# Side-chain swaps in a minibinder against a LuxR-type HTH protein

The target is an HTH luxR-type domain-containing protein from Chloroflexales.

Target sequence: MPTINRPLLTPREHDVMRLVLCGHNDGQIAAQLYLGLHTVTTYIQLAGHKLDAANRTVAALKYDLHYGPPLTACTPCATPLSPREQKVIEMVASGASDRVIAAHLHLSLSTVRQHLLSLRQKLGAPNRIAAAVEYYRQVRLLSYMKMTGGTSRH

Starting binder: SMLKEISKIGEKALKKIKKLKKKGKKISLETLDDIKEELMSEYEKLLKKNGEEDEDDDDDDDASNIDFRKRFKKNKPKKLLMKGLIAIERLYQQ

A model of the two together, with the target as the first chain:
Amino acid sequence: MPTINRPLLTPREHDVMRLVLCGHNDGQIAAQLYLGLHTVTTYIQLAGHKLDAANRTVAALKYDLHYGPPLTACTPCATPLSPREQKVIEMVASGASDRVIAAHLHLSLSTVRQHLLSLRQKLGAPNRIAAAVEYYRQVRLLSYMKMTGGTSRH
Amino acid sequence: SMLKEISKIGEKALKKIKKLKKKGKKISLETLDDIKEELMSEYEKLLKKNGEEDEDDDDDDDASNIDFRKRFKKNKPKKLLMKGLIAIERLYQQ
């Protein structure tokens, strides 16, 4: 298979992005790495620039694609997302805010946040970024399983 | 002005990279991080000195997903800092 070109990240850029994938907020990252809050946000933005990512969520997804665990280490999720939950997480993954999602789907902000809470519980994710990362790991896992002929009876 | 001072500390960091490259010494990624962190520290000191605080707090969950490039347009000091950090990175890779 062709080798994916990976951007060269510094050790600090890796440190912050790993913790973003774990669902830590910037304050938690700052405390864990003994860095200032401003330094953490700047490192995330630098990593995002190298990943050609317009926002934190896309940066996390692209970081996971390049540096995340192999698909063979992923376990299929047992609980499927509803159609509305799928639309919500797909818009989150594109970098949309809750307000943008609400407007686009013609839902209240409260309803969007309820869908986010439900899909996070189904994916076992502590926040919306971790949920987006897990969702696309599942998408890639299912696609990989279909390509390898490992699918069970449907 | 604060923007002029940010430009000066950015130029100072670029000169450090240029000097190391002229000596022919290979610059480790750890050294690159050290230079970036020095620039960020001097930027933070300038913000405090001028009575400004970083308004990128976590009161609104949507704020963390704002387009990086659009946020820079509203925060010119941060835009200039990021421009300097990106320039340091490009010079390192040459």

All structures and changes in binding described here come from computation, not from measurement.

## Binder helix 2 and the charged contacts

The first mutant swaps K to R at position 36 and D to E at position 60. Binder K36 forms a salt bridge with target E13 and lies near the like-charged target K50, while binder D60 has no stable contact. The pair is best viewed as a predicted upgrade to binding, and it becomes the baseline. Binder R36 keeps the salt bridge and adds a hydrogen bond to target T10, and E60 remains unengaged. Arginine's broad guanidinium group can serve two partners, which may explain the gain, although neither swap is tested alone.

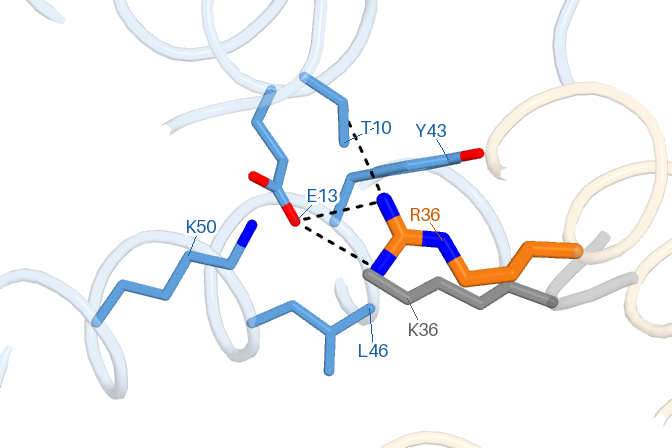
K to R at binder position 36 beside target T10, E13 and K50, with the old side chain gray, the new one orange and target residues blue. Dashes in these pictures mark polar contacts in a single prediction; a bond that most other predictions lack is treated as absent in the text.

The next mutant combines M to K at position 40, D to N at position 56 and F to A at position 72. Binder M40 rests against target H38, T39 and T42, binder D56 is near target D26, and binder F72 lies on target Q45. With these swaps present, modelled binding appears greatly diminished, and the baseline stands. No reliable complex emerges. Placing a charge in a packed site and removing an aromatic ring are both plausible causes.

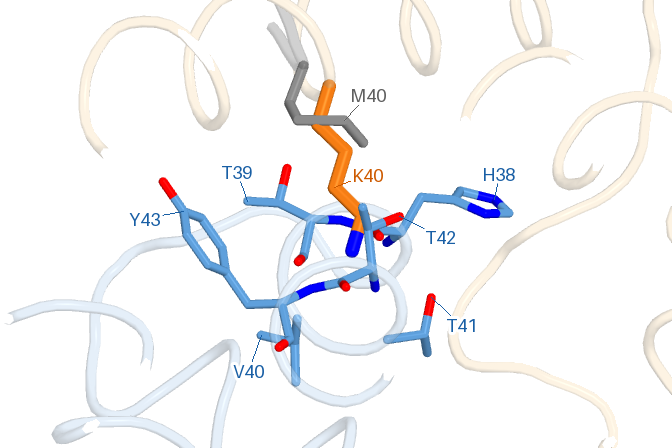
M to K at binder position 40, overlaid on the baseline pose, with target H38, T39, T42 and Y43.

Another mutant carries S to K at position 64 and E to Q at position 89. Binder S64 touches target I129, and binder E89 forms a salt bridge with target K50 while sitting near target E13. Once these swaps are in the sequence, affinity is expected to be much lower, so neither is kept. Binder K64 finds no lasting partner, Q89 offers target K50 a hydrogen bond in place of the ion pair, and some contacts between helix 2 and target Y43 disappear. The lost charge pairing may matter, but position 64 could contribute too.

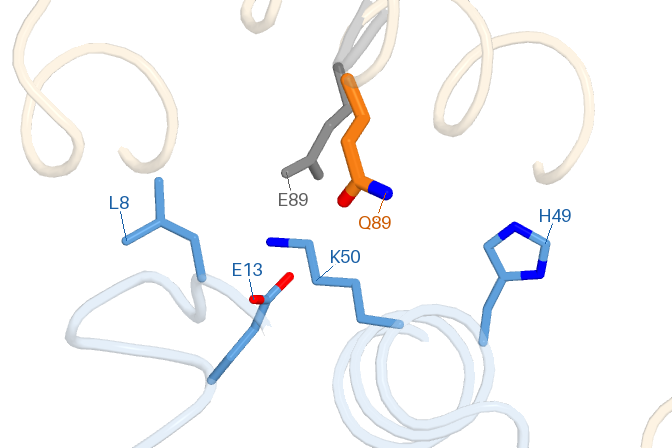
E to Q at binder position 89, with target E13, H49 and K50.

## The packed surface and its polar flank

The following swaps are L to N at position 47, I to V at position 66 and F to V at position 68. Binder L47 lies against target H38, and binder I66 grazes target N55. Binder F68 spans target I44, Q45, A54, N55 and R56, and its backbone hydrogen-bonds to that of A54. For this trio, predicted binding moves sharply downward, and the baseline is retained. The binder has no dependable placement. Valine cannot cover the surface that a phenyl ring does, making position 68 the leading suspect among the three.

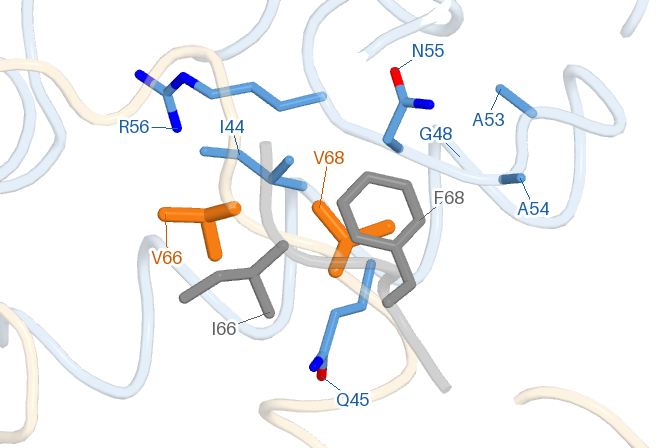
F to V at binder position 68 and I to V at position 66, with target I44, Q45, A54, N55 and R56.

A further mutant pairs D to G at position 33 with E to D at position 37. Binder D33 hydrogen-bonds to target T10, Y43 and the backbone of R12. Binder E37 forms a salt bridge with target R12 and leans on target Y43. The computed verdict on binding is strongly unfavorable, and both swaps are discarded. The model cannot settle on a bound arrangement. Glycine removes a hydrogen-bonding side chain and tends to loosen helices, while aspartate keeps the charge but shortens its reach. Either could undo this polar cluster.

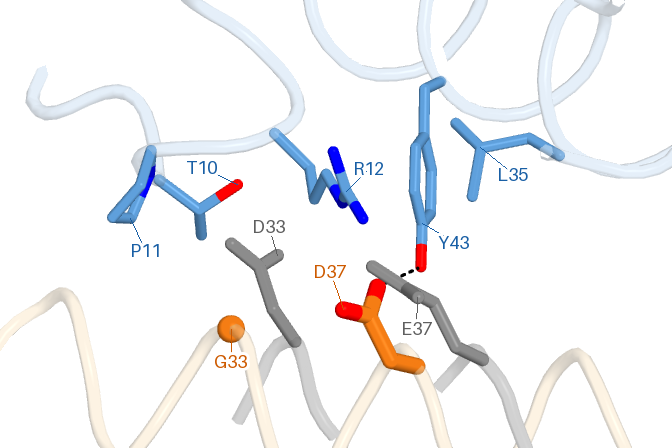
D to G at binder position 33 and E to D at position 37, with target T10, R12 and Y43.

Next come M to L at position 40, D to E at position 61 and M to F at position 82. Binder M40 contacts target H38, T39 and T42, binder D61 makes a backbone hydrogen bond to target R128, and binder M82 covers target Q45 and L46. The set counts as an upgrade to predicted binding and forms the new baseline. Binder L40 now sits on target T39, T42 and Y43. Binder E61 forms a salt bridge with target R113, though near the acidic target D98, and binder F82 extends to target H49. Fuller nonpolar packing and the new ion pair may outweigh the loss of binder K78's contacts with target T42 and Q45.

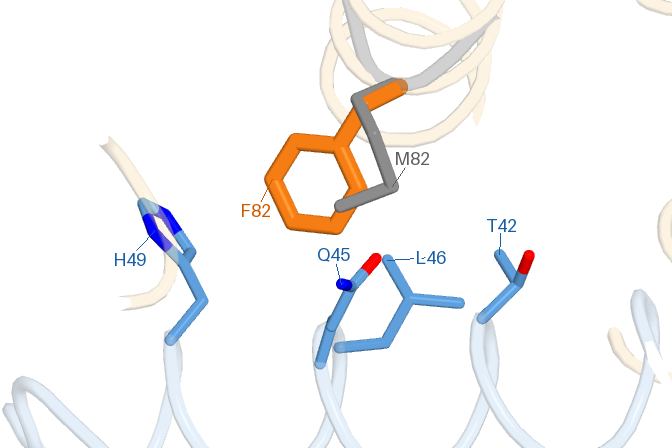
M to F at binder position 82, with target Q45, L46 and H49.

The next mutant has L to K at position 32 and L to I at position 85. Binder L32 only brushes target T10, whereas binder L85 is seated on target L46. In the presence of both swaps, computed binding appears severely weakened, and the baseline stays. No trustworthy complex is found. Isoleucine branches closer to the backbone and may fit target L46 poorly, or lysine may disturb the binder's own core. The contacts cannot distinguish these possibilities.

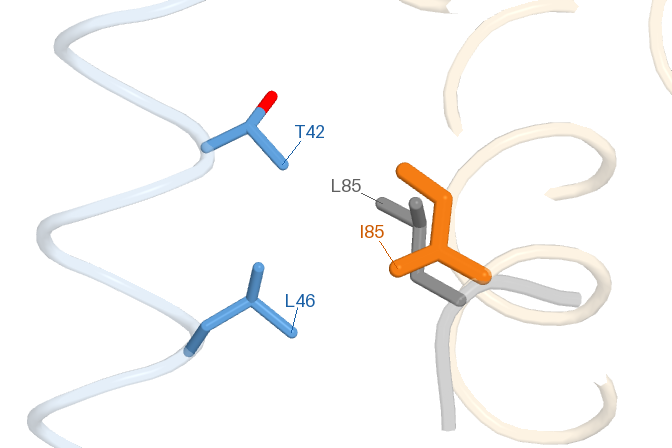
L to I at binder position 85, with target T42 and L46.

## Binder helix 5 and the rim

One mutant makes a single swap, K to H at position 78. In the baseline, binder K78 has only glancing contact with target T41, T42 and Q45. Once histidine is in place, affinity is predicted to be higher, and the swap joins the baseline. Binder H78 settles against target T42 and hydrogen-bonds to target Q45. The gain belongs to this swap, probably because a compact polar ring can pack and hydrogen-bond with less loss of freedom than a flexible lysine.

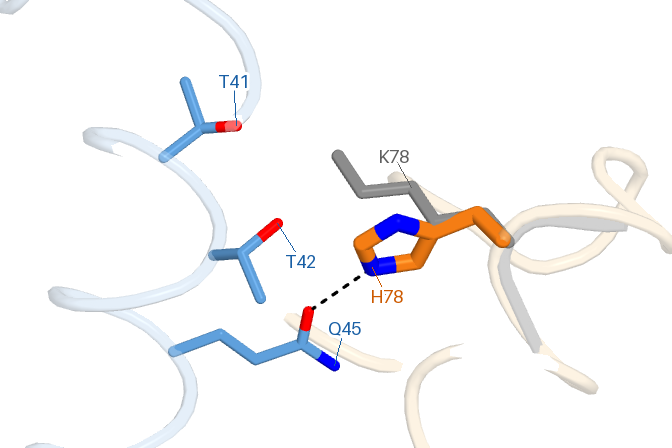
K to H at binder position 78, with target T41, T42 and Q45.

Another combines E to D at position 5, E to Y at position 30 and N to Y at position 50. Binder E30 skims target P11, and binder E5 and N50 make no consistent contact. Predicted binding shows no clear movement, so the baseline is unchanged. Binder Y30 and L29 both come to rest on target P11, while binder D5 and Y50 stay unengaged. Binder F68 loses target I44 and binder F72 loses target Q45, which may offset the added packing.

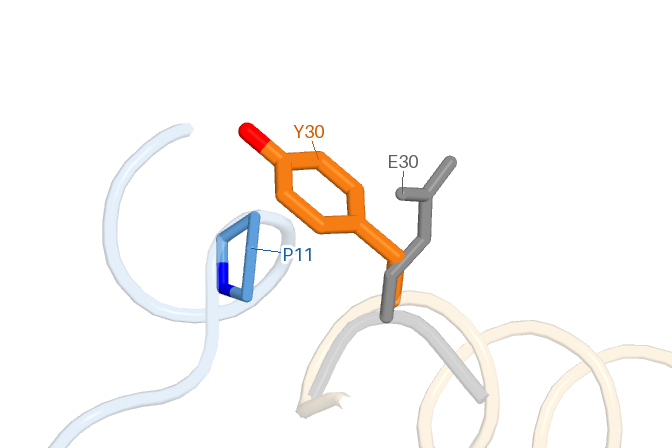
E to Y at binder position 30, with target P11.

The swap of N to S at position 65 is then tested alone. Binder N65 lightly touches target N55, T57, G95, A96, S97 and R128. The modelled verdict on binding is neutral, and the baseline keeps N65. Serine makes similar light contacts, apart from target R128, and binder H78 slips off target T42. This loosely held site seems to accept either small polar residue.

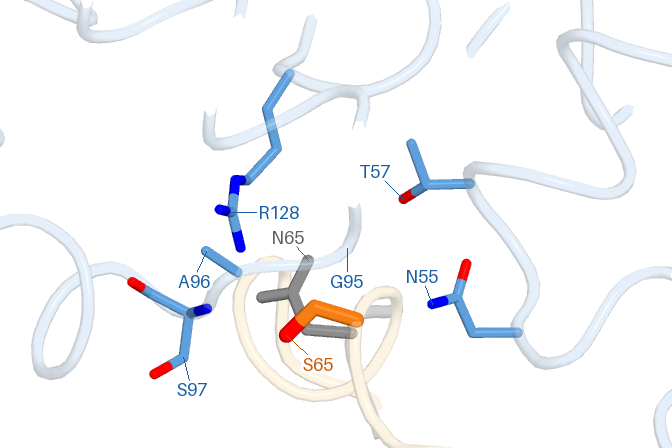
N to S at binder position 65, with target N55, T57, G95, S97 and R128.

The same N to S at position 65 is next paired with L to D at position 29. Binder L29 lies on target L8 and T10, and binder N65 has the light contacts just described. The pair amounts to a roughly neutral change in predicted binding and is not adopted. Binder D29 contacts target T10 and P11, binder S65 meets target S97, and binder S64 gains a hydrogen bond to target R128. These contacts may compensate for the loss of target L8.

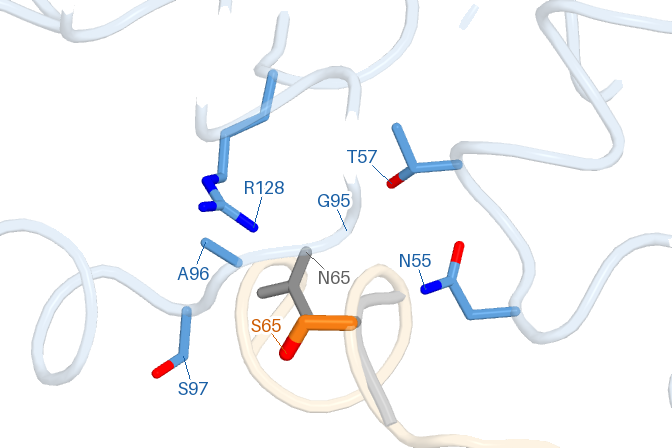
N to S at binder position 65 in the double mutant, with target T57, S97 and R128.

## Binder helices 2 and 4 and their neighbors

The next swaps are R to L at position 36 and L to P at position 81. Binder R36 bonds to target T10 and E13, while binder L81 has no regular contact with the target. With both present, modelled binding appears far weaker, and the baseline holds. No credible bound structure results. Leucine can make neither of arginine's polar bonds, and proline probably distorts helix 5, which carries binder H78, F82 and L85. Either effect could be enough.

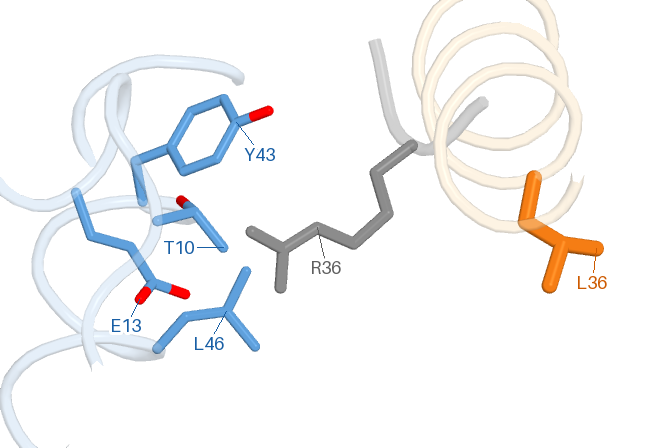
R to L at binder position 36, overlaid on the baseline pose, with target T10, E13, Y43 and L46.

Another mutant brings together I to E at position 9, E to A at position 55 and R to F at position 71. Binder I9 and E55 have no sustained target contact, and binder R71 grazes target D26 and T41. Once these swaps are made, expected affinity is higher, and the mutant becomes the baseline. Binder F71 only brushes target T41 and Q45, and E9 and A55 remain unengaged, so direct contacts do not explain the gain. A small shift in fit may be responsible. Binder E44 and N65 gain hydrogen bonds to the backbone of target H38 and G95, respectively, and binder H78 packs against target Q45, although binder D33 loses its bonds to target Y43.

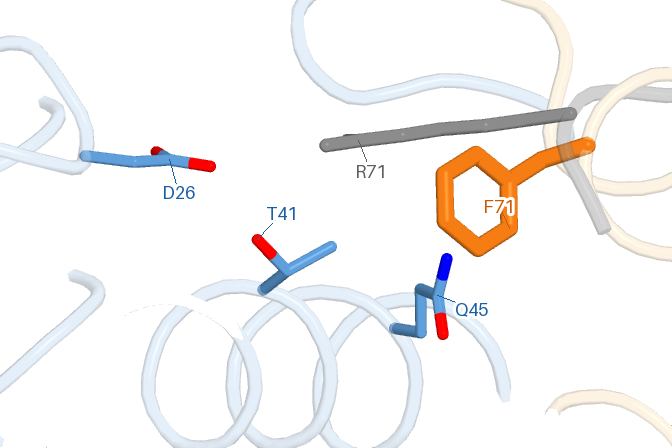
R to F at binder position 71, with target D26, T41 and Q45.

On this baseline, L to D at position 29 is combined with D to S at position 67. Binder L29 rests on target L8, and binder D67 makes slight contact with target A54 and N55. Predicted binding turns steeply downward, and the swaps are dropped. The complex can no longer be modelled with confidence. D29 was tolerated earlier, so suspicion falls on position 67, where aspartate may steady the loop leading into binder F68. The baseline has changed since then, however, and D29 cannot be cleared.

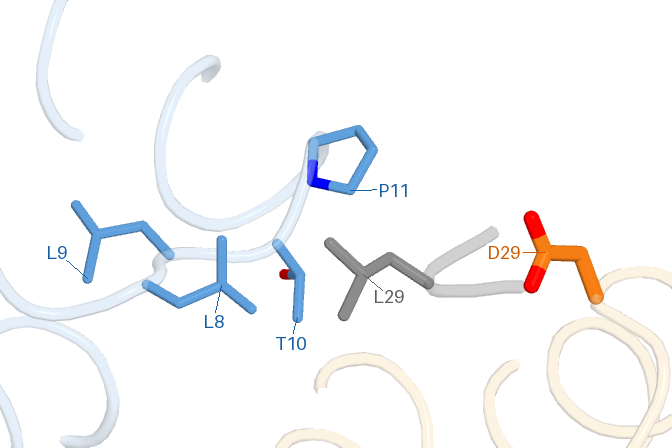
L to D at binder position 29, overlaid on the baseline pose, with target L8, T10 and P11.

A related mutant carries L to D at position 29, E to Y at position 30 and D to S at position 67. Binder L29 and D67 start from the same contacts, and binder E30 skims target P11. The computed verdict is again strongly unfavorable to binding, leaving the baseline in place. None of the three new residues holds a contact, and binder N65 loses its bond to target G95. Added packing elsewhere, including binder F68 on target G48, evidently does not compensate. The swaps at 29 and 67, shared with the previous mutant, are the likelier cause.

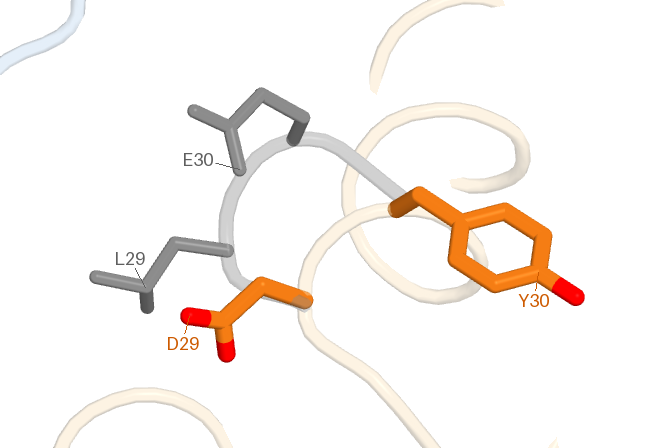
L to D at binder position 29 and E to Y at position 30, with the baseline binder overlaid on the mutant's pose and no target residues drawn.

## The interface as a whole

The best design is the baseline reached with the swaps at positions 9, 55 and 71. It also carries R36, L40, E60, E61, H78 and F82. Its interface is modelled with confidence, and it is predicted to bind far better than the starting binder.

Final binder: SMLKEISKEGEKALKKIKKLKKKGKKISLETLDDIREELLSEYEKLLKKNGEEDADDDDEEDASNIDFRKFFKKNKPHKLLFKGLIAIERLYQQ

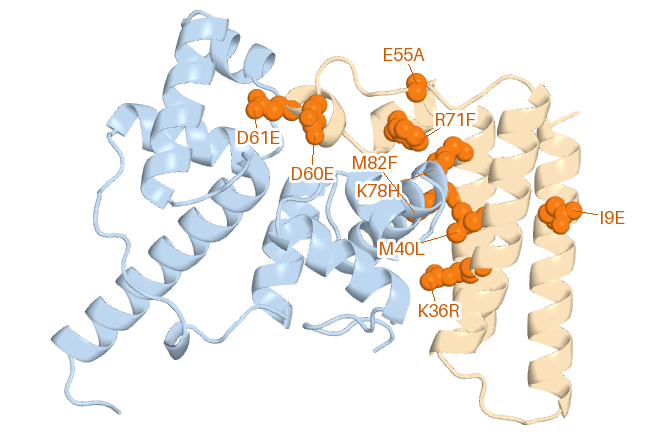
The final complex, with the target pale blue, the binder pale orange and side chains that differ from the start shown as orange spheres.

The predictions favor a binder that covers the target helix running from H38 to K50 with nonpolar and aromatic side chains. Binder L40 serves target T39, T42 and Y43, binder F82 and L85 cover target L46, and binder F68 reaches from target Q45 to the loop at A53 to N55. Binder L47, F72 and I86 extend this surface. At binder position 78, histidine is favored over lysine, the only gain traced to a single swap.

Around that surface, the predictions favor matched polar partners: binder D33 for target T10 and the R12 backbone, binder E37 for target R12, binder R36 for target T10 and E13, and binder E89 for target K50. Binder E44 adds hydrogen bonds at target H38 and T39, and position 65 tolerates asparagine or serine.

The predictions argue against shrinking the aromatics at binder positions 68 and 72, putting lysine at 32 or 40, isoleucine at 85 or proline at 81, weakening the charged contacts, and replacing L29 and D67 together. Each warning comes from swaps made in combination, so the blame on any one residue remains an inference.